Designing a nanobody against RecX

The target is the regulatory protein RecX from Pseudomonadota, possibly a single domain of it. The binding site is mostly helical, with adjoining loops.

Target sequence: MSEADKARQALYATVTRQIESNTPPAAGKAMKRLREKGYSDEQAMGLIAAALSHEMTTVMKSGTTYNAARYAKSLDRLPKLPWSKA

Starting nanobody: EVQLQESGGGLVQAGGSLRLSCAASGSTEDILFIGWYRQAPGKQREVVAVIFQAGLPLYVDSVKGRFTISRDNAKNTVYLQMNSLKPEDTAVYYCNVTKSDSPGGTEWGKGTLVTVSS

In silico complex, binder last:
């Protein structure tokens, strides 16, 4: 299994736990909203995982700390992705 | 509540290695990742590496290829293997938890000092 495949699986597992535990609540809300907009479960999972990946890229590239509020805002804007905030 | 204890710091020459340990106790519910951070004198604390509950490690660029974060779930311990140490790695190293829904983990501990001499 490639490193990219392992990373994707870990992100999907993480997002699944967030939705199942409603923590942060924005993750479950995003899943519900994306389903209502006609996205498949796989598409919605991919979008939510992309938001989490973006937050972690911000953390690791800038050396800063994870920001739960920033992550939640990214989730609330889906299907708009965080790098497309315009 | 999760309690964390850092250990394994010391004095080492440049090019040397150290292994830091972060022993965890208490509840691990809702943990997003456990991270190693460092603070050099006069600087702000910065993330070094994190490991997700699902095992995914992430690193800052300055330590990629030299540091490895890992977890032993049987011992509830997270490790930071630091190889090819540079004087720039000199800092107090801390571990802390990050929860998905909260900006902070536990209170910061005293940390473990790593000194890399040239």
């Amino acid at each position: 299994m490639s490193e990219a495949d392992k990373a994707r699986q870990a992100l999907y597992a993480t997002v699944t736990r967030q939705i199942e535990s409603n923590t942060p609540p924005a993750a479950g809300k995003a899943m519900k909203r994306l389903r209502e907009k006609g996205y498949s479960d796989e598409q919605a999972m991919g979008l939510i995982a992309a938001a989490l990946s973006h937050e972690m890229t911000t953390v690791m590239k800038s050396g800063t700390t994870y920001n739960a509020a920033r992550y939640a805002k990214s989730l609330d804007r889906l299907p708009k992705l965080p790098w497309s905030k315009a | 509540e999760v309690q964390l204890q850092e250990s394994g710091g010391g004095l080492v020459q440049a090019g040397g290695s150290l292994r830091l340990s972060c022993a965890a106790s208490g509840s691990t519910e809702d943990i997003l990742f456990i991270g190693w951070y460092r603070q050099a004198p006069g600087k702000q604390r910065e993330v070094v590496a994190v490991i997700f509950q699902a095992g995914l490690p992430l690193y800052v660029d300055s330590v990629k290829g030299r540091f490895t974060i890992s977890r032993d779930n049987a011992k509830n311990t997270v490790y930071l293997q630091m190889n090819s140490l540079k004087p720039e790695d000199t800092a107090v190293y801390y571990c802390n938890v990050t929860k998905s829904d909260s900006p902070g983990g536990t209170e910061w501990g005293k940390g473990t000092l790593v000194t890399v001499s040239s």

Numbering runs sequentially along each chain rather than following an antibody scheme. All structures and outcomes here come from computer prediction, not measurement. Each variant is built on, and compared with, the best design so far.

1. If you try S100D in the binder, what do you anticipate for binding? Result: A predicted improvement. In CDR3, Asp100 keeps serine's hydrogen bonds to target Gln18 and the Tyr66 backbone. It adds packing against Gln18 and a salt bridge to target Arg17, which probably explain the gain. S100D carries forward.

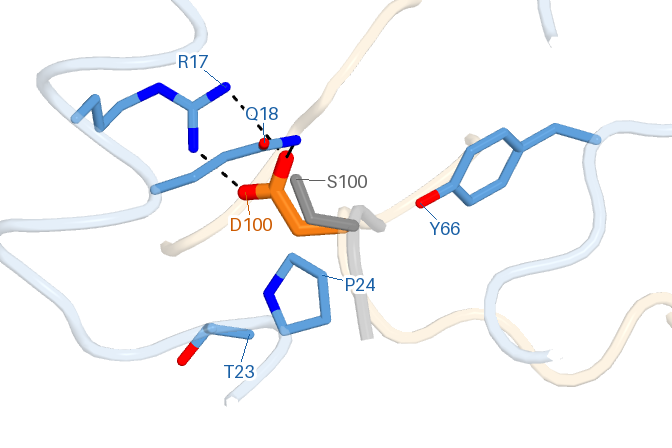
S100D near target Arg17, Gln18 and Tyr66, with the old side chain gray, the new one orange and target residues blue. Here and below, any dashes link polar atoms that lie close in one sampled model; the text counts only contacts that most of the models share.

2. Would switching to T98Q improve our hit? Result: No, a large predicted setback. CDR3's Thr98 rests against target Tyr66, and the longer glutamine also reaches Thr65. However, binder Ser102 loses its contacts with target Tyr66 and Ala68, suggesting that the loop is disturbed.

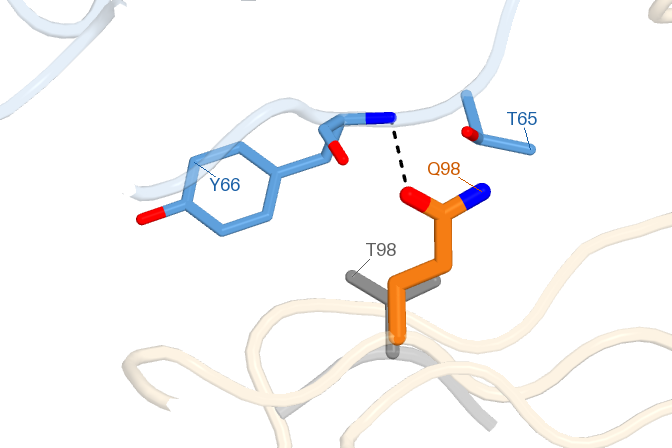
T98Q beside target Thr65 and Tyr66.

3. With A54S + T98Q, is the complex more or less stable? Result: Much less stable, as modelled. Ser54 in CDR2 lies against target Ala10, as alanine does, and binder Ser102 again loses its contacts. T98Q alone fares similarly, so it could account for the drop.

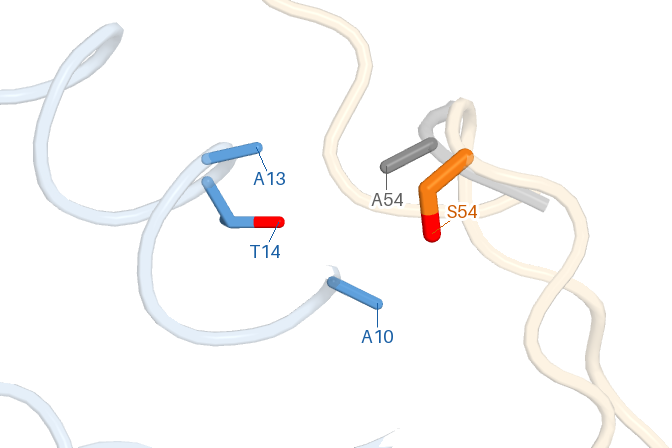
A54S near target Ala10, Ala13 and Thr14.

4. Is I31V + D100Q neutral for binding? Result: No, it is predicted to be very detrimental. Val31 in CDR1 preserves a backbone hydrogen bond to target Arg17. Gln100 loses both the Arg17 salt bridge and the contacts with target Gln18, making it the likelier cause, though neither swap is tested alone.

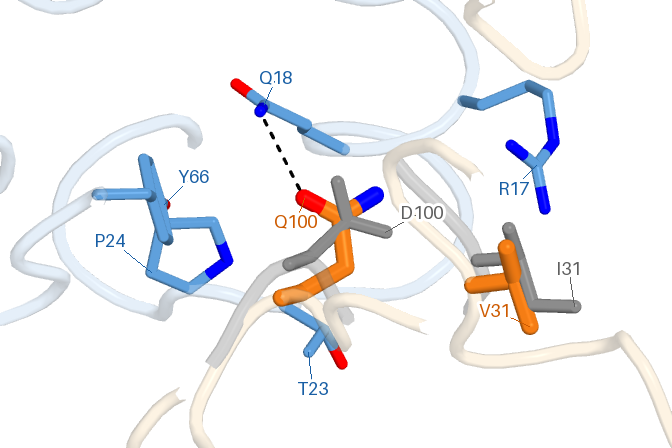
I31V + D100Q near target Arg17, Gln18 and Thr23.

5. Does F33Y + D100N make the binder less sticky? Result: No, it is predicted to be stickier. Tyr33 in CDR1 retains phenylalanine's packing against target Met56 and Tyr66. Asn100, shaped like aspartate but uncharged, gives up the salt bridge while keeping its hold on target Gln18. The contacts do not explain the gain or show which swap supplies it. Both carry forward.

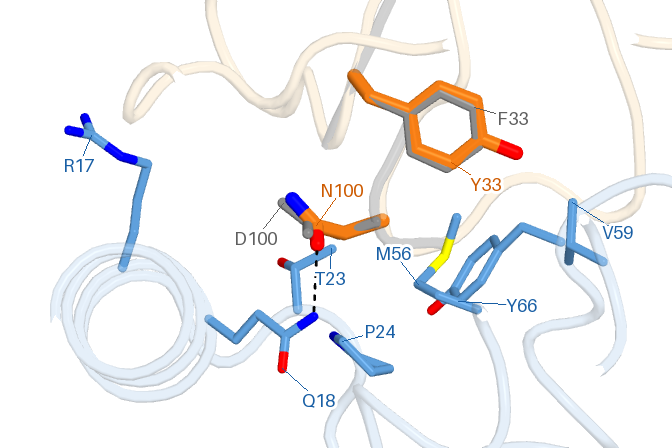
F33Y + D100N with target Gln18, Met56 and Tyr66.

6. What would you anticipate from K99W + N100Y? Result: A steep predicted decline. Binder position 99 only grazes target Tyr66 either way. Tyr100 spreads onto target Thr14 and Pro24 but loses the hydrogen bond to Gln18, while binder Val50 and Val60 leave target Met60. The added bulk may shift the binder out of place.

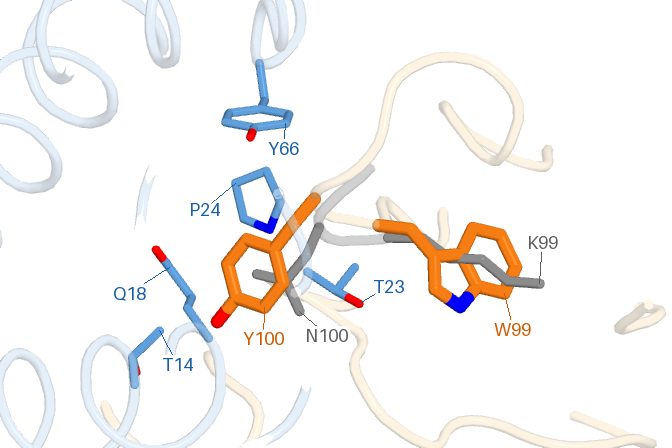
K99W + N100Y near target Thr14, Gln18, Pro24 and Tyr66.

7. Would adopting L56F + D101A improve our hit? Result: No, a major predicted setback. CDR2's Leu56 fits against target Ala7 and Leu11, whereas phenylalanine trades Leu11 for Ala10. In CDR3, Ala101 loses most of aspartate's contact with target Thr23. Either loss could matter.

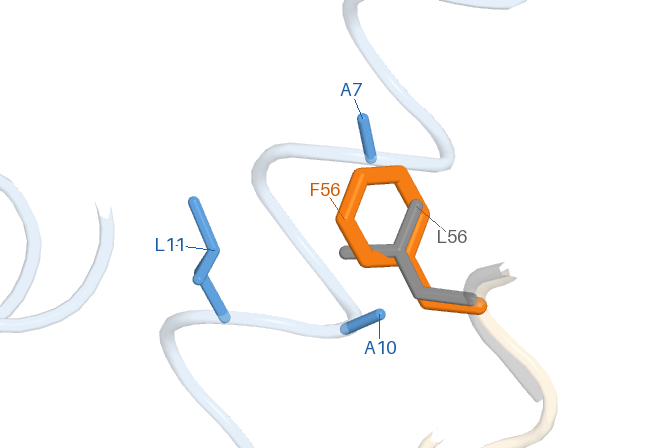
L56F beside target Ala7, Ala10 and Leu11.

8. Does Y59H + N100S make the complex more or less stable? Result: Far less stable in the prediction. CDR2 position 59 only brushes target Met60 with either ring. Ser100 loses the contacts with target Gln18, and binder Val47 and Leu56 lose packing on target Met60 and Leu11, respectively. The two swaps' effects cannot be separated.

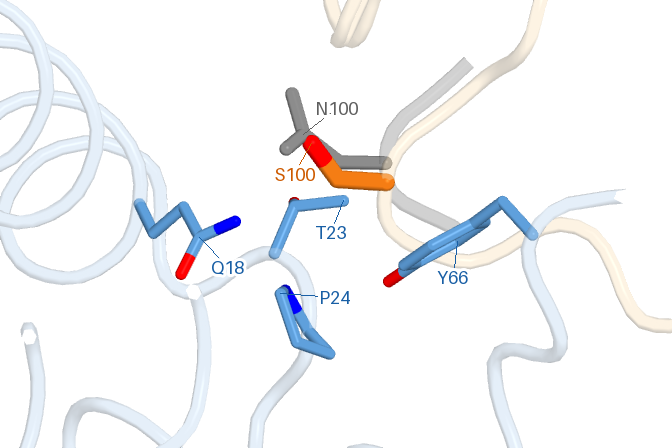
N100S near target Gln18, Thr23 and Tyr66.

9. Is A54S a neutral change? Result: No, it is computed to be detrimental. The binder's new hydroxyl forms hydrogen bonds with target Thr14 and the Ala10 backbone, but binder Asn100 stops packing against target Gln18. The new bonds may not repay the cost of taking a polar group out of water.

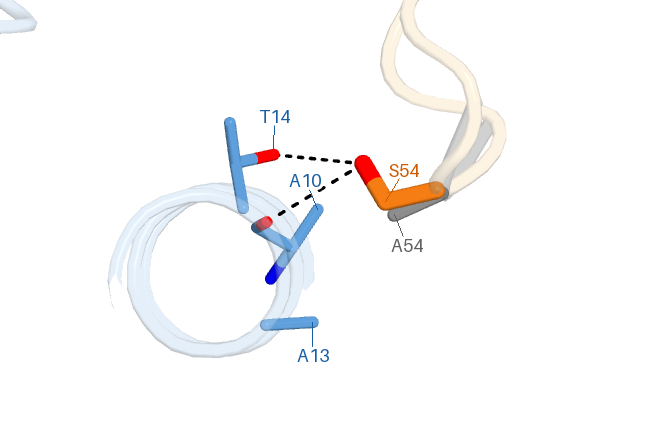
A54S beside target Ala10 and Thr14.

10. Does S102I leave the binder less sticky? Result: Yes, less sticky by prediction. In this design, CDR3's Ser102 only skims target Tyr66 and Ala68, and isoleucine skims just Ala68. So small a difference does not explain the decline.

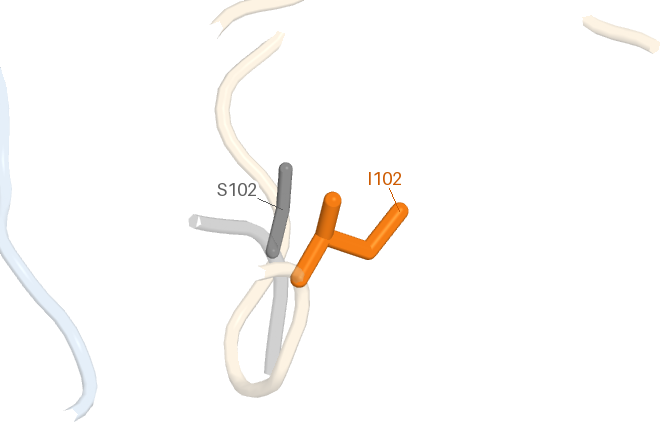
S102I, with no target residue close enough to draw.

11. If you try N100R, what do you expect? Result: A predicted decline. Binder Arg100 gains a hydrogen bond to target Ser21 but loses the one to Gln18. It also brings a positive charge close to target Arg17, where repulsion is likely.

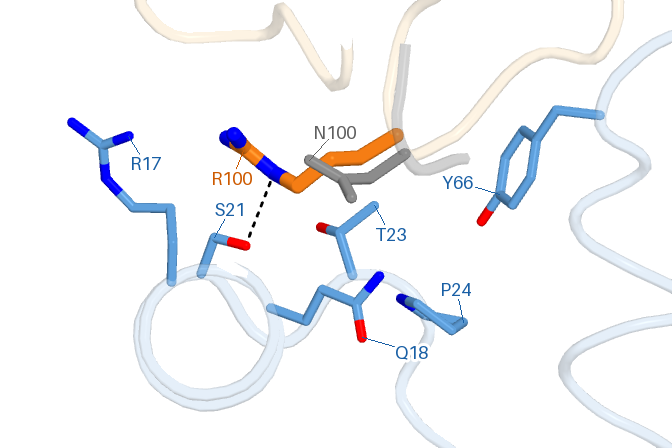
N100R near target Arg17, Gln18 and Ser21.

12. Would moving to G104S improve our hit? Result: No, the prediction is a lateral change. CDR3's Gly104 has only marginal contact with target Thr65, and serine has no lasting contact, so little seems to be at stake. Glycine stays.

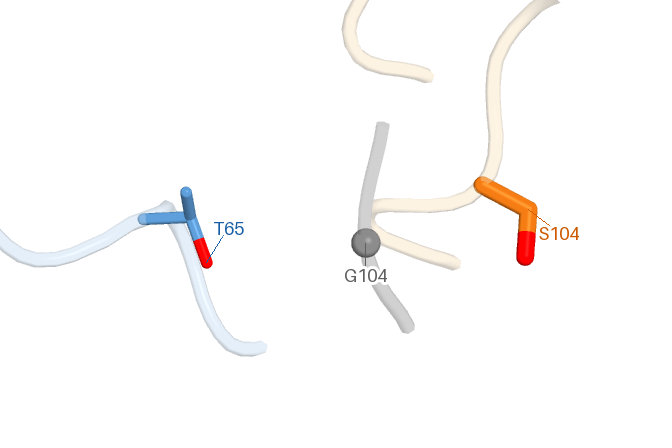
G104S near target Thr65.

13. With L58F + S102L, is the complex more or less stable? Result: More stable, as modelled. Phe58 in CDR2 covers target Met56 and Met60, as leucine does, and aromatic rings generally pack well against methionine. Leu102 makes no steady contact. Binder Tyr33 and Tyr37 gain hydrogen bonds to the target backbone at Tyr66 and Thr64, respectively, while binder Val50 and Val60 leave Met60. Both swaps carry forward.

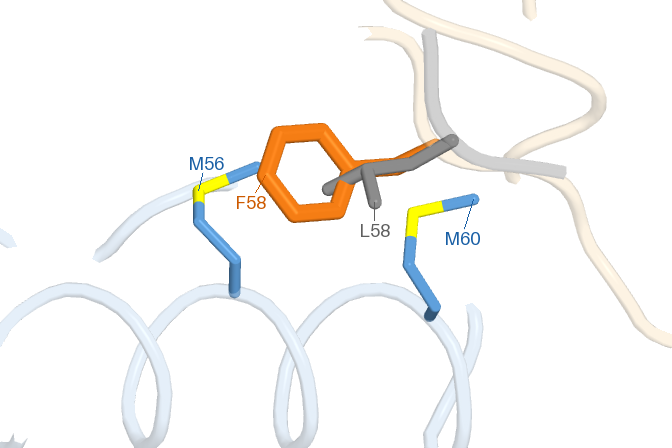
L58F beside target Met56 and Met60.

14. Is Q53D + A54S neutral for binding? Result: Yes, predicted to be about neutral. In CDR2, Asp53 turns a faint contact with target Arg17 into a salt bridge, and Ser54 hydrogen-bonds to target Ala10 and Thr14. The bridge might offset a cost from serine, but with no net gain, neither swap is kept.

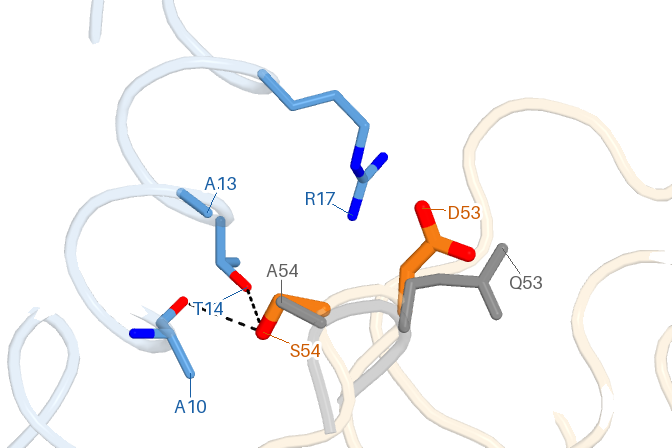
Q53D + A54S near target Ala10, Thr14 and Arg17.

15. Does F58L + Y59G make the binder less sticky? Result: Yes, much less sticky in the model. Binder Leu58 still meets both target methionines, while binder Phe52 shifts from target Leu52 to Leu11. Position 59 hardly reaches the target, but glycine there may loosen the strand that supports position 58.

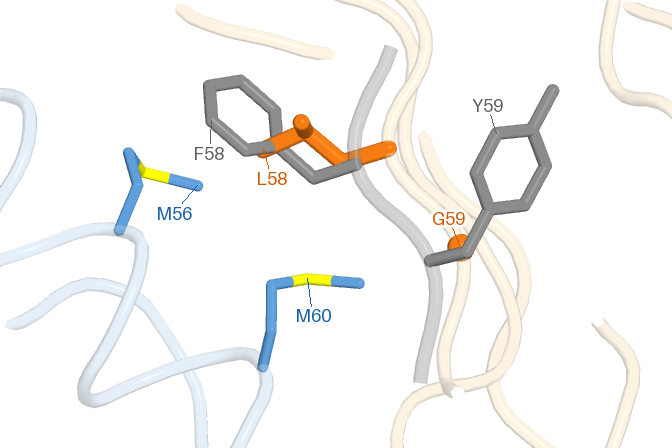
F58L + Y59G near target Met56 and Met60.

16. What would you anticipate from F58L alone? Result: A predicted decline. Both binder side chains contact target Met56 and Met60, so the broader ring probably fits them better. This supports a role for Phe58 in the gain of variant 13, and suggests that Y59G deepens the loss in variant 15.

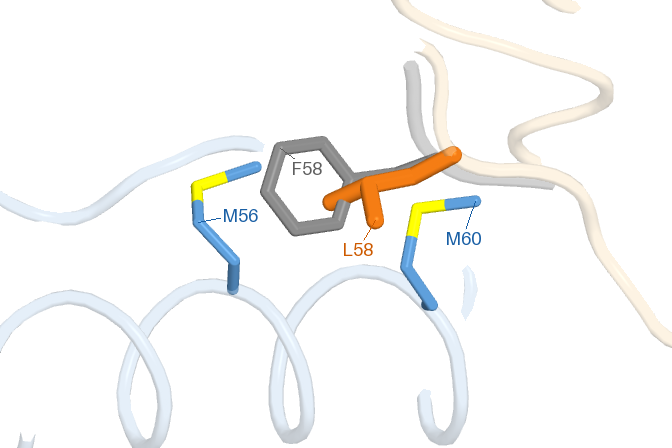
F58L against target Met56 and Met60.

17. Would taking Y33R + F58M improve our hit? Result: No, a severe predicted setback. The model cannot place this binder reliably, so its contacts are unknown. The swaps remove two rings that cover target Met56, Met60 and Tyr66, and introducing a charge at that largely nonpolar patch is plausibly costly.

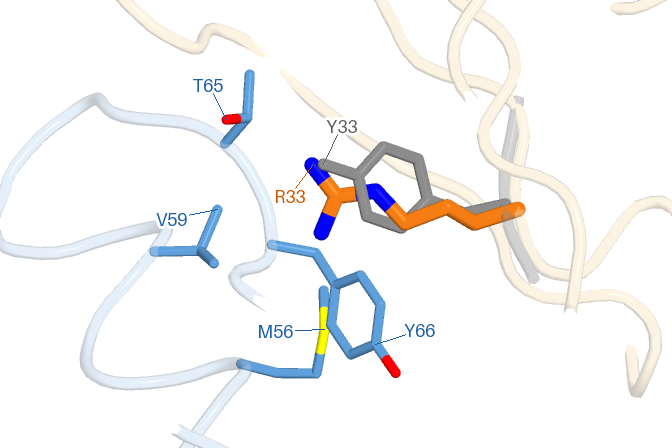
Y33R laid onto the earlier design's pose, near target Met56, Val59, Thr65 and Tyr66.

18. Does A54S + T98Q make the current complex more or less stable? Result: About equally stable, as computed. Binder Ser54 hydrogen-bonds to target Ala10 and Thr14, and Gln98 packs on target Thr65 in place of Tyr66. Unlike in variant 3, there are no Ser102 contacts to lose, which may be why the pair is now tolerated. Neither swap is kept.

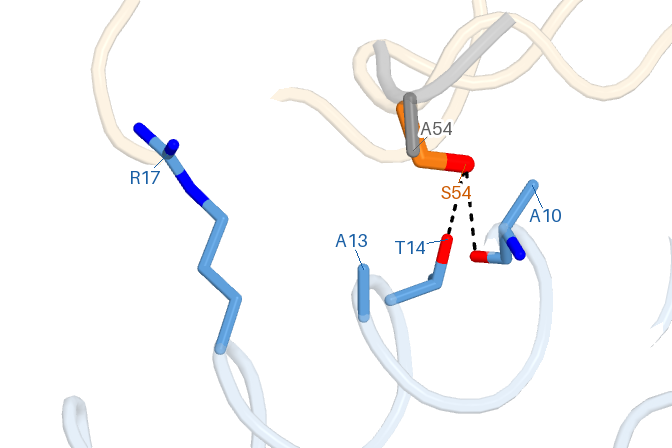
A54S near target Ala10, Thr14 and Arg17.

19. Is K99F a neutral change? Result: Yes, neutral by prediction. Either side chain at this CDR3 position only grazes target Tyr66, so the ring apparently finds little to grip. Lysine stays.

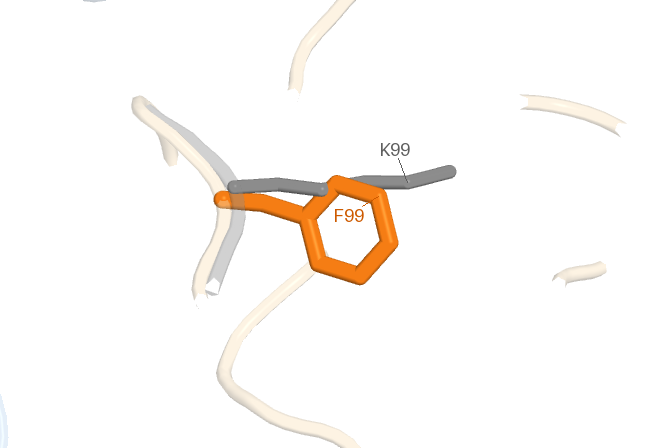
K99F, with no target residue close enough to draw.

The best design overall is variant 13, which carries F33Y + L58F + S100N + S102L relative to the start. It is predicted to bind far better than the starting nanobody, with a confidently modelled interface.

Final sequence: EVQLQESGGGLVQAGGSLRLSCAASGSTEDILYIGWYRQAPGKQREVVAVIFQAGLPFYVDSVKGRFTISRDNAKNTVYLQMNSLKPEDTAVYYCNVTKNDLPGGTEWGKGTLVTVSS

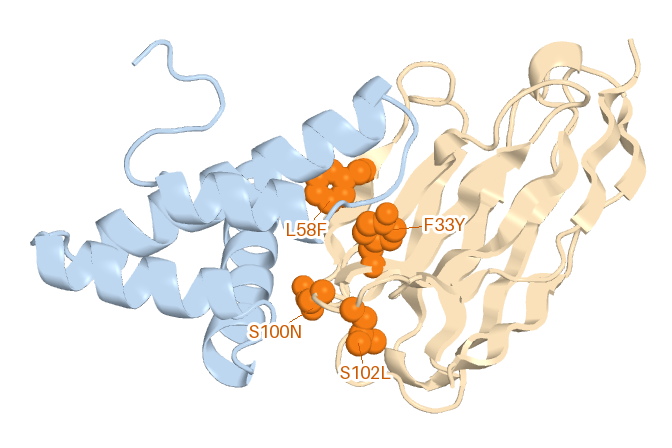
The final complex, with the target pale blue, the binder pale orange and the side chains that differ from the start as orange spheres.

What does RecX want from a binder? The predictions favor aromatic side chains over its Met56, Met60 and Tyr66, supplied by binder Tyr33, Phe52 and Phe58, with the clearest evidence for Phe58. Binder Tyr33 and framework Tyr37 also hydrogen-bond to the target's loop backbone, and Val47 covers target Met60 and Gly63. Against target Ala7, Ala10 and Leu11, the favored design keeps the nonpolar Ala54 and Leu56. Binder position 100 does best with a short polar side chain, asparagine or aspartate, that hydrogen-bonds to target Gln18, while Thr98 and Asp101 rest against target Tyr66 and Thr23, respectively.

The predictions discourage long or positive side chains at binder position 100, replacing the rings at 33 and 58, and isoleucine at 102. Ser54 and Gln98 are tolerated at best, and variants that replace Tyr59 fare badly, though always alongside another swap. Extra hydrogen bonds or a salt bridge do not guarantee a predicted gain, so judge each swap by what it displaces as well as what it adds.